Biochemist: The target is ribonuclease VapC from the Terrabacteria group: MALTVLDAGVLIAVLNGRDVHHIAARRALSSEVGAGQELVLPASVYAEILVEPHQRGATAVRQVDAFVAALPARVEAIDTMTAQTAARIRARHRTLRLPDAFVIATAHVLDADHVLTTDRRWPRALGVAVRVVVVG

The starting minibinder is: MSERERKKIRSMKKNVKALERLADIYRKSGSSDLSLLETAVDMKRELPKDILPDDPEIERRLREIEREFLGR

A model of the two together, with the target as the first chain:
């Protein structure tokens, strides 16, 4: 299965037309899909993108949820094995925040081709290919 | 038509149905900020043609959203 796992920053950028990464994130997602990749949101990322909509109200939540459903994407649950993998990654990479470790762990468990992120500061040697969305 | 192609078409029709739901949410709420709907439509139009099959039903449904909401 050809899979690309997304961090929250990519989706937050796509969801907000004023985000500095907006155009680049849209193009990166379109490029992954055009190359035959299925997009995967770890459940932690899905939660991250819904926090602000919940602060605005039910209509905003429905809008974002429908937007995600309109992508060629799926939400991937985080089970015990993924959580154990995330803990190991976080322990080995002390500067990596736990939400980021869940993204990388999801990519490991699914044997995904890439992780797509807006964060230039992720450490090296994560055991999965990382593509960084760069502002042009 | 291959099994892979049939899956792509089913997935695209599912995604278009979700896009129509997004449009309906805007219609019912009356919101004037259509940026999220516009982004979703633009992303569909940005896909290479070999990924988005030349399906008259999908094309018609996308055009309806564009005309009603985006002035196209």
């Amino acid at each position: 299965m050809a899979l690309t796992v997304l961090d929250a920053g990519v989706l937050i950028a796509v969801l907000n037309g004023r985000d500095v990464h907006h155009i680049a994130a849209r193009r990166a997602l379109s490029s992954e899909v055009g190359a035959g990749q299925e997009l995967v949101l770890p459940a932690s990322v899905y939660a991250e993108i819904l926090v602000e909509p919940h602060q605005r109200g039910a209509t905003a939540v429905r809008q974002v949820d429908a937007f995600v459903a309109a992508l060629p994407a799926r939400v991937e649950a985080i089970d015990t094995m993924t959580a154990q993998t995330a803990a190991r990654i976080r322990a080995r990479h002390r500067t990596l925040r736990l939400p980021d470790a869940f993204v990388i762990a999801t990519a490991h468990v699914l044997d995904a081709d890439h992780v797509l992120t807006t964060d230039r500061r992720w450490p090296r040697a994560l055991g999965v290919a990382v593509r960084v969305v760069v502002v042009g | 038509m291959s099994e892979r192609e049939r899956k792509k078409i089913r997935s695209m029709k599912k995604n278009v149905k979700a896009l129509e739901r997004l449009a309906d949410i805007y219609r019912k709420s009356g919101s004037s900020d259509l940026s999220l709907l516009e982004t979703a439509v633009d992303m569909k139009r940005e896909l290479p043609k070999d990924i988005l099959p030349d399906d008259p039903e999908i094309e018609r449904r996308l055009r309806e959203i564009e005309r009603e909401f985006l002035g196209r």

Structural biologist: Every structure and outcome here comes from computation, not laboratory measurement.

Biochemist: The first step is L22→Q, in the binder's first helix, where leucine rests against target Q63, A66 and F67. Which is predicted to bind more tightly, variant or original?

Structural biologist: The original. Glutamine keeps A66 and F67 but loses Q63, and binder N15, A18 and I25 each lose a contact. A polar amide probably suits this largely nonpolar patch poorly.

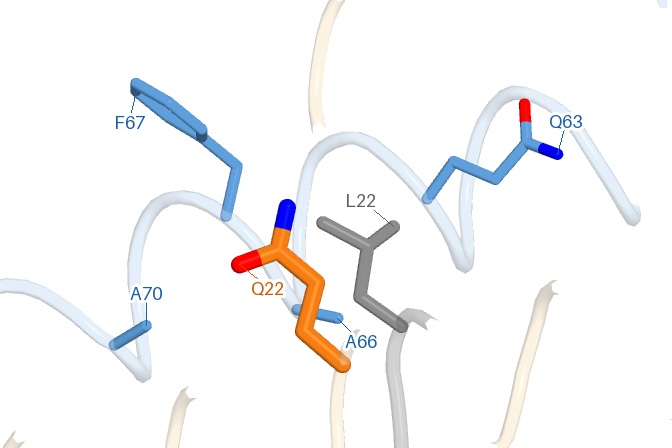
L22→Q beside target Q63, A66, F67 and A70, with the old side chain gray, the new one orange and target residues blue. In every panel, a dashed line is a polar contact in that particular model; the text follows the consensus of the predictions, so the two can differ.

Biochemist: Binder N15 touches target A70, and K44, in the second helix, hydrogen-bonds to that alanine's backbone. Does N15→E/K44→D make a better or worse binder?

Structural biologist: A far worse one, by prediction. No reliable bound arrangement emerges. Carboxylates cannot donate hydrogen bonds to backbone carbonyls, which may matter, but neither replacement can be blamed individually.

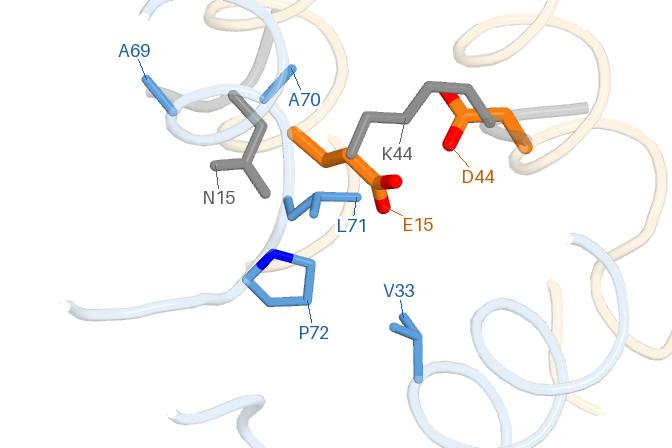
N15→E/K44→D near target V33, A69, A70, L71 and P72.

Biochemist: Would dropping L22→F, at the leucine touching target Q63, A66 and F67, mean missing a better binder?

Structural biologist: No, predicted binding falls sharply. Phenylalanine reaches all three, but binder N15 loses target A70 and binder D42 loses its salt bridge. The larger ring may shift the fit.

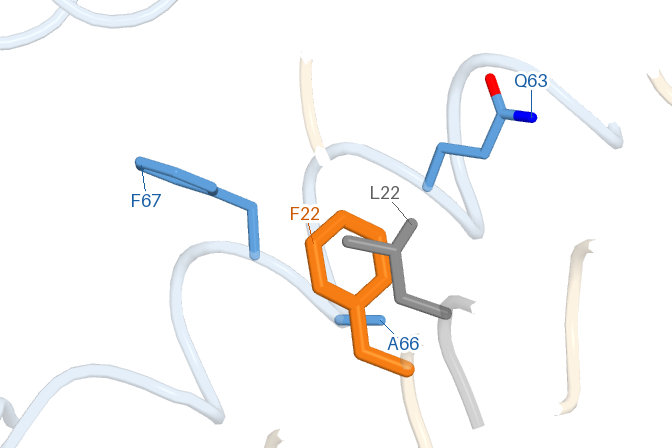
L22→F with target Q63, A66 and F67.

Biochemist: Binder N15 contacts target A70, while binder D42 pairs with target R26. Would binding suffer with N15→F/D42→E?

Structural biologist: Yes, badly, in the prediction. F15 still meets A70 and E42 touches R26, but the salt bridge goes, as does binder K44's hydrogen bond. Either replacement could be responsible.

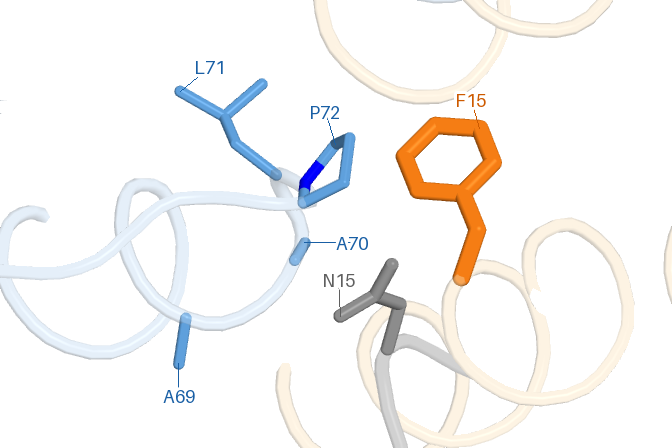
N15→F with target A69, A70, L71 and P72.

Biochemist: L22→A shortens the side chain lying on target Q63, A66 and F67. How does it compare with the running best?

Structural biologist: Its predicted binding is much weaker. Alanine reaches only A66, and binder N15, A18 and I25 lose contacts. Leucine seems to supply both the right size and a nonpolar surface.

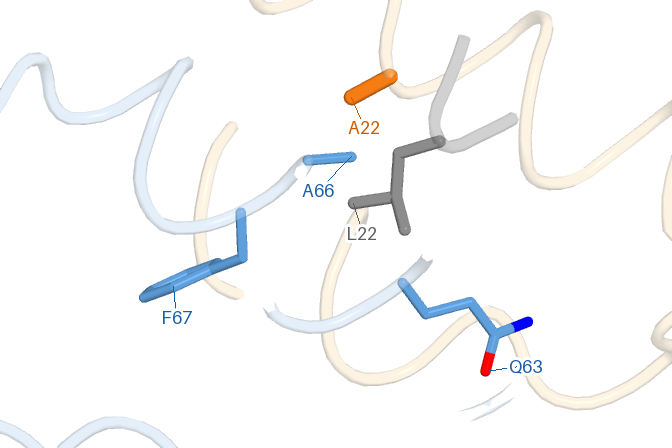
L22→A with target Q63, A66 and F67.

Biochemist: E46, in the binder's second helix, forms a salt bridge with target R26. Is E46→Y better or worse?

Structural biologist: It is predicted to be worse. Tyrosine only grazes target R26 and S30, and binder L36 loses target V64. The ring apparently offers little in exchange for the charge pair.

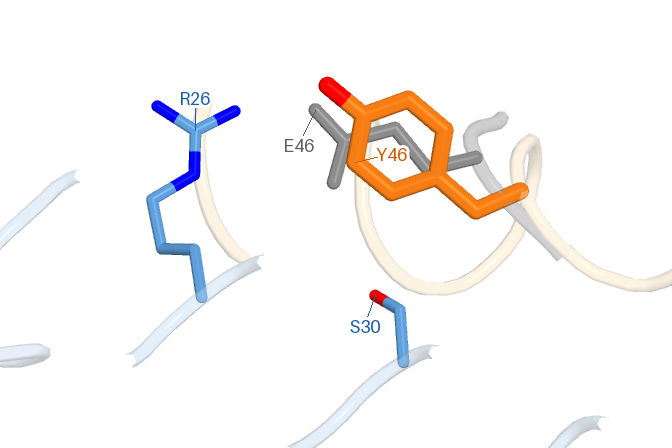
E46→Y with target R26 and S30.

Biochemist: A18, in the first helix, sits against target A69 and A70. Would I miss an improvement by skipping A18→I?

Structural biologist: No, modelled binding drops steeply. Isoleucine keeps both contacts, but binder N15 loses target A70 and binder L22 loses target F67. Its bulk probably props the helices apart.

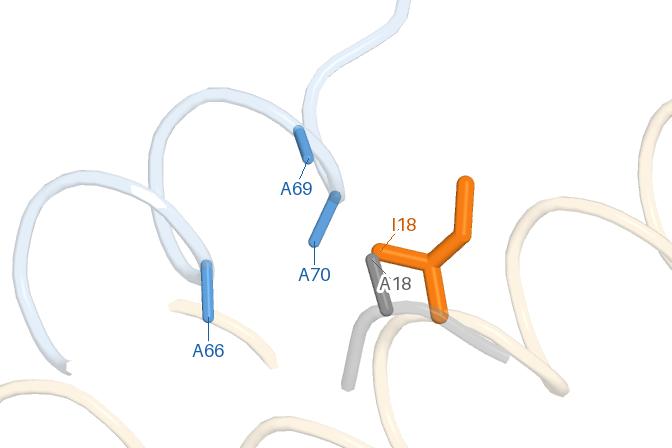
A18→I with target A66, A69 and A70.

Biochemist: Binder Y26, further along that helix, touches target Q63. Would Y26→R hurt binding?

Structural biologist: No, it is expected to hold steady. The arginine finds no lasting partner. Binder N15 and E46 gain hydrogen bonds, while binder L36 loses target V64. The tyrosine seems dispensable, but the starting design remains the running best.

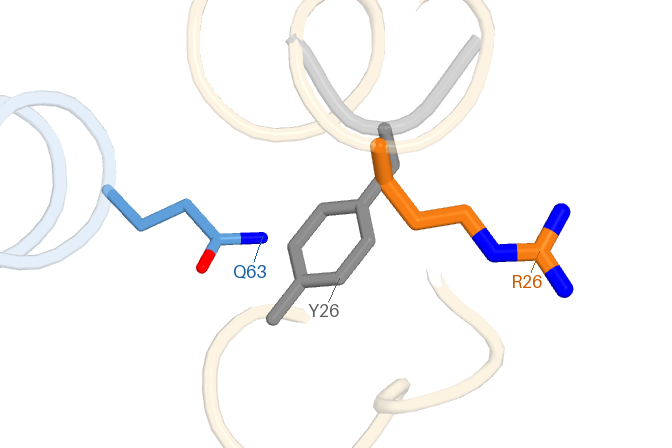
Y26→R near target Q63.

Biochemist: L36, in the second helix, nestles among target L15, Q63, V64 and F67. Which binds more tightly, L36→M or the running best?

Structural biologist: The variant, by prediction, so it becomes the running best. Methionine touches the same four residues, so the contacts don't explain the gain. Perhaps its flexible, unbranched chain fits more comfortably.

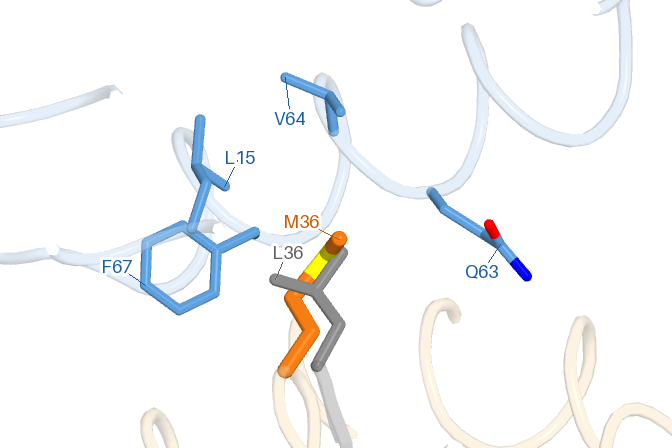
L36→M among target L15, Q63, V64 and F67.

Biochemist: With M36 in place, binder S35 brushes target G17, and binder T39 meets target H22, R26 and F67. Does S35→Q/T39→H help or harm?

Structural biologist: It harms predicted binding. Q35 hydrogen-bonds to target V14's backbone, while H39 touches V14 and R26 but leaves H22 and F67. Binder E46's salt bridge also goes. The larger pair may displace the helix, though their effects aren't separable.

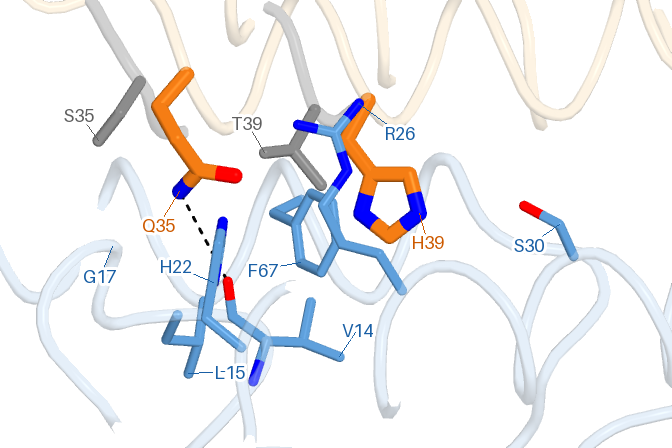
S35→Q/T39→H with target V14, L15, G17, H22, R26, S30 and F67.

Biochemist: In this background, binder Y26 only skims target Q63. Would leaving out Y26→R forfeit a better binder?

Structural biologist: No, predicted binding is about the same, and tyrosine stays. Arginine again has no stable contact, although binder S35 gains a hydrogen bond to target G17's backbone. Position 26 looks peripheral.

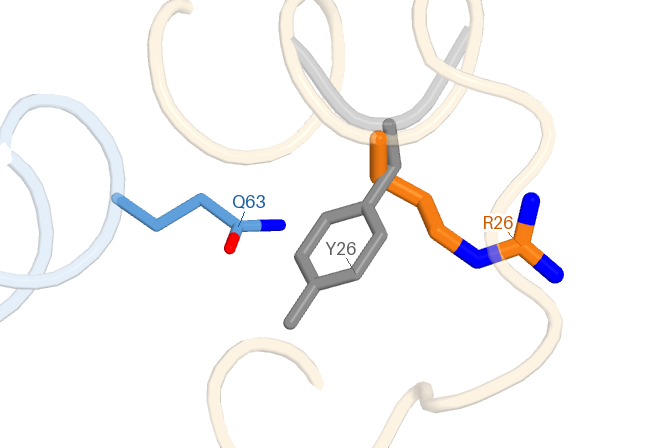
Y26→R near target Q63, in the M36 background.

Biochemist: Binder L22 contacts target Q63, A66 and F67, and L47, in the loop after the second helix, contacts target V33. Would binding suffer with L22→Q/L47→E?

Structural biologist: Yes, it is predicted to weaken. Q22 retains only A66, E47 stays on V33, and binder K44's hydrogen bond disappears. L22→Q was unfavorable alone, so E47's share is unclear.

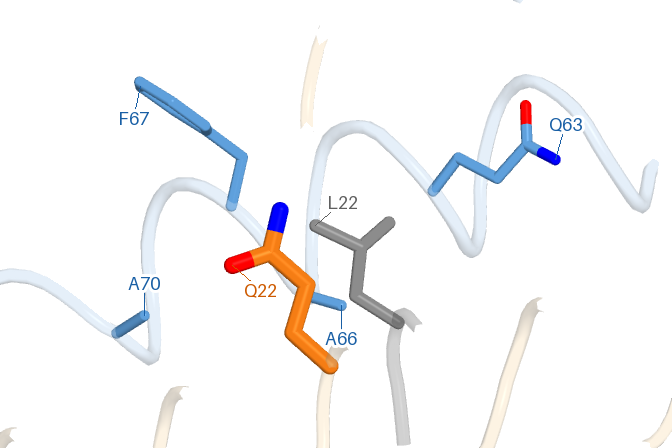
L22→Q with target Q63, A66, F67 and A70.

Biochemist: L22→E puts a charge where leucine meets target Q63, A66 and F67. Does the variant or the running best bind more tightly?

Structural biologist: The running best, by a wide predicted margin. Glutamate keeps A66 and F67 but loses Q63. Stripping water from a carboxylate against those nonpolar residues is probably costly.

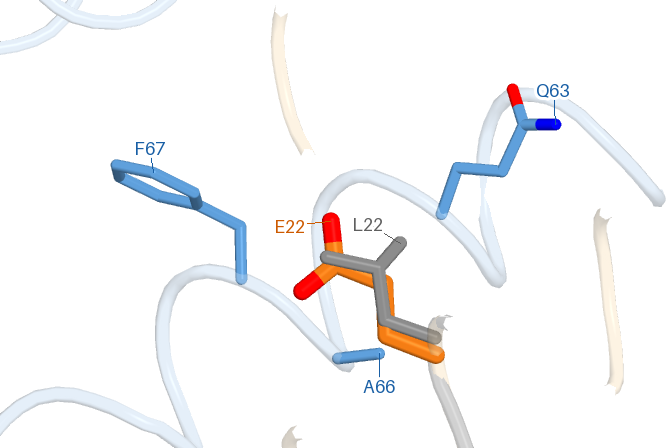
L22→E with target Q63, A66 and F67.

Biochemist: D42→E alone lengthens the binder acid paired with target R26. Better or worse?

Structural biologist: Worse, according to the prediction. E42 keeps the bridge and adds a hydrogen bond to target S30, and binder E38 and T39 bond with R26 too. However, binder E46 loses its bridge, and binder P48 and I51 leave target G34. The extra length may shift the loop away.

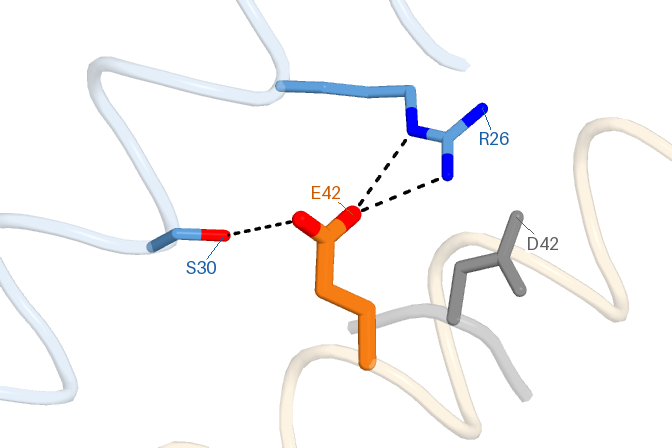
D42→E with target R26 and S30.

Biochemist: Binder M43, in the second helix, touches target L29 and L71, and binder L47 touches target V33. Would dropping M43→L/L47→F mean missing a better binder?

Structural biologist: Yes, it is predicted to bind better and becomes the running best. L43 meets target L29, S30 and P72, while F47 spans V33 and P72. Binder S35 gains a hydrogen bond, though binder E46 loses its salt bridge. Better nonpolar coverage around P72 may explain it, but the credit belongs to the pair.

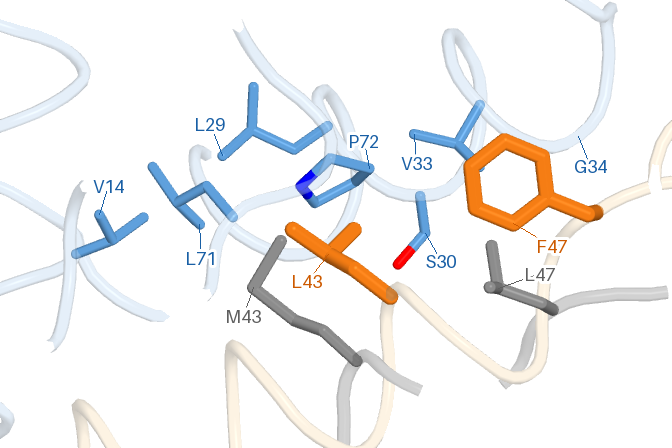
M43→L/L47→F with target V14, L29, S30, V33, G34, L71 and P72.

Biochemist: Binder S35 now hydrogen-bonds to target G17's backbone. Would S35→T weaken binding?

Structural biologist: Yes, predicted binding declines. Threonine merely grazes target V14, L15, G17 and H22. Its hydrogen bond is missing, as is binder K44's, and binder L43 leaves target P72. The added methyl may crowd the site.

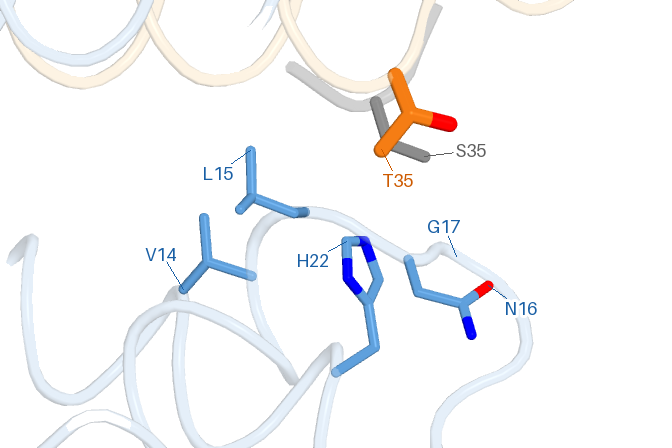
S35→T with target V14, L15, N16, G17 and H22.

Biochemist: Which design is best overall?

Structural biologist: The one carrying L36→M/M43→L/L47→F, with a confidently modelled interface and better predicted binding than the start: MSERERKKIRSMKKNVKALERLADIYRKSGSSDLSMLETAVDLKREFPKDILPDDPEIERRLREIEREFLGR

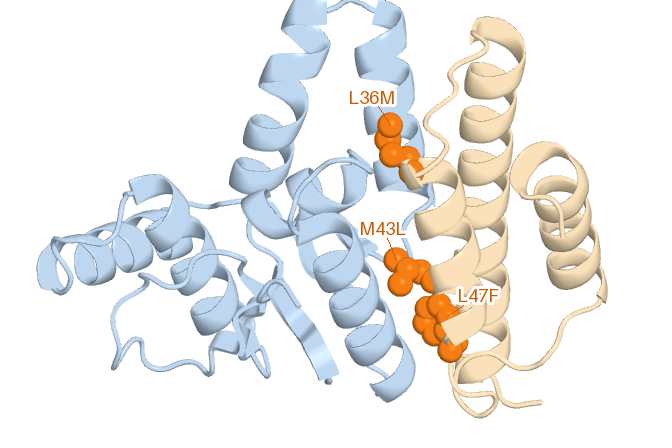
The final complex, with the target pale blue, the binder pale orange and side chains differing from the start as orange spheres.

Biochemist: What does this target want from a binder?

Structural biologist: The predictions favor well-fitted nonpolar side chains: binder L22 and M36 around target Q63 and F67, a small A18 against target A69 and A70, and the L43/F47 pair around target L29, V33 and P72.

Polar contacts frame these. Binder N15, S35 and K44 hydrogen-bond to the target's backbone, while binder D42, E38 and T39 engage target R26. Binder position 26 tolerates tyrosine or arginine.

The predictions argue against polar, charged, tiny or aromatic replacements at binder position 22, extra bulk at 18, 35 or 42, tyrosine at 46, and acids at 15 and 44 together.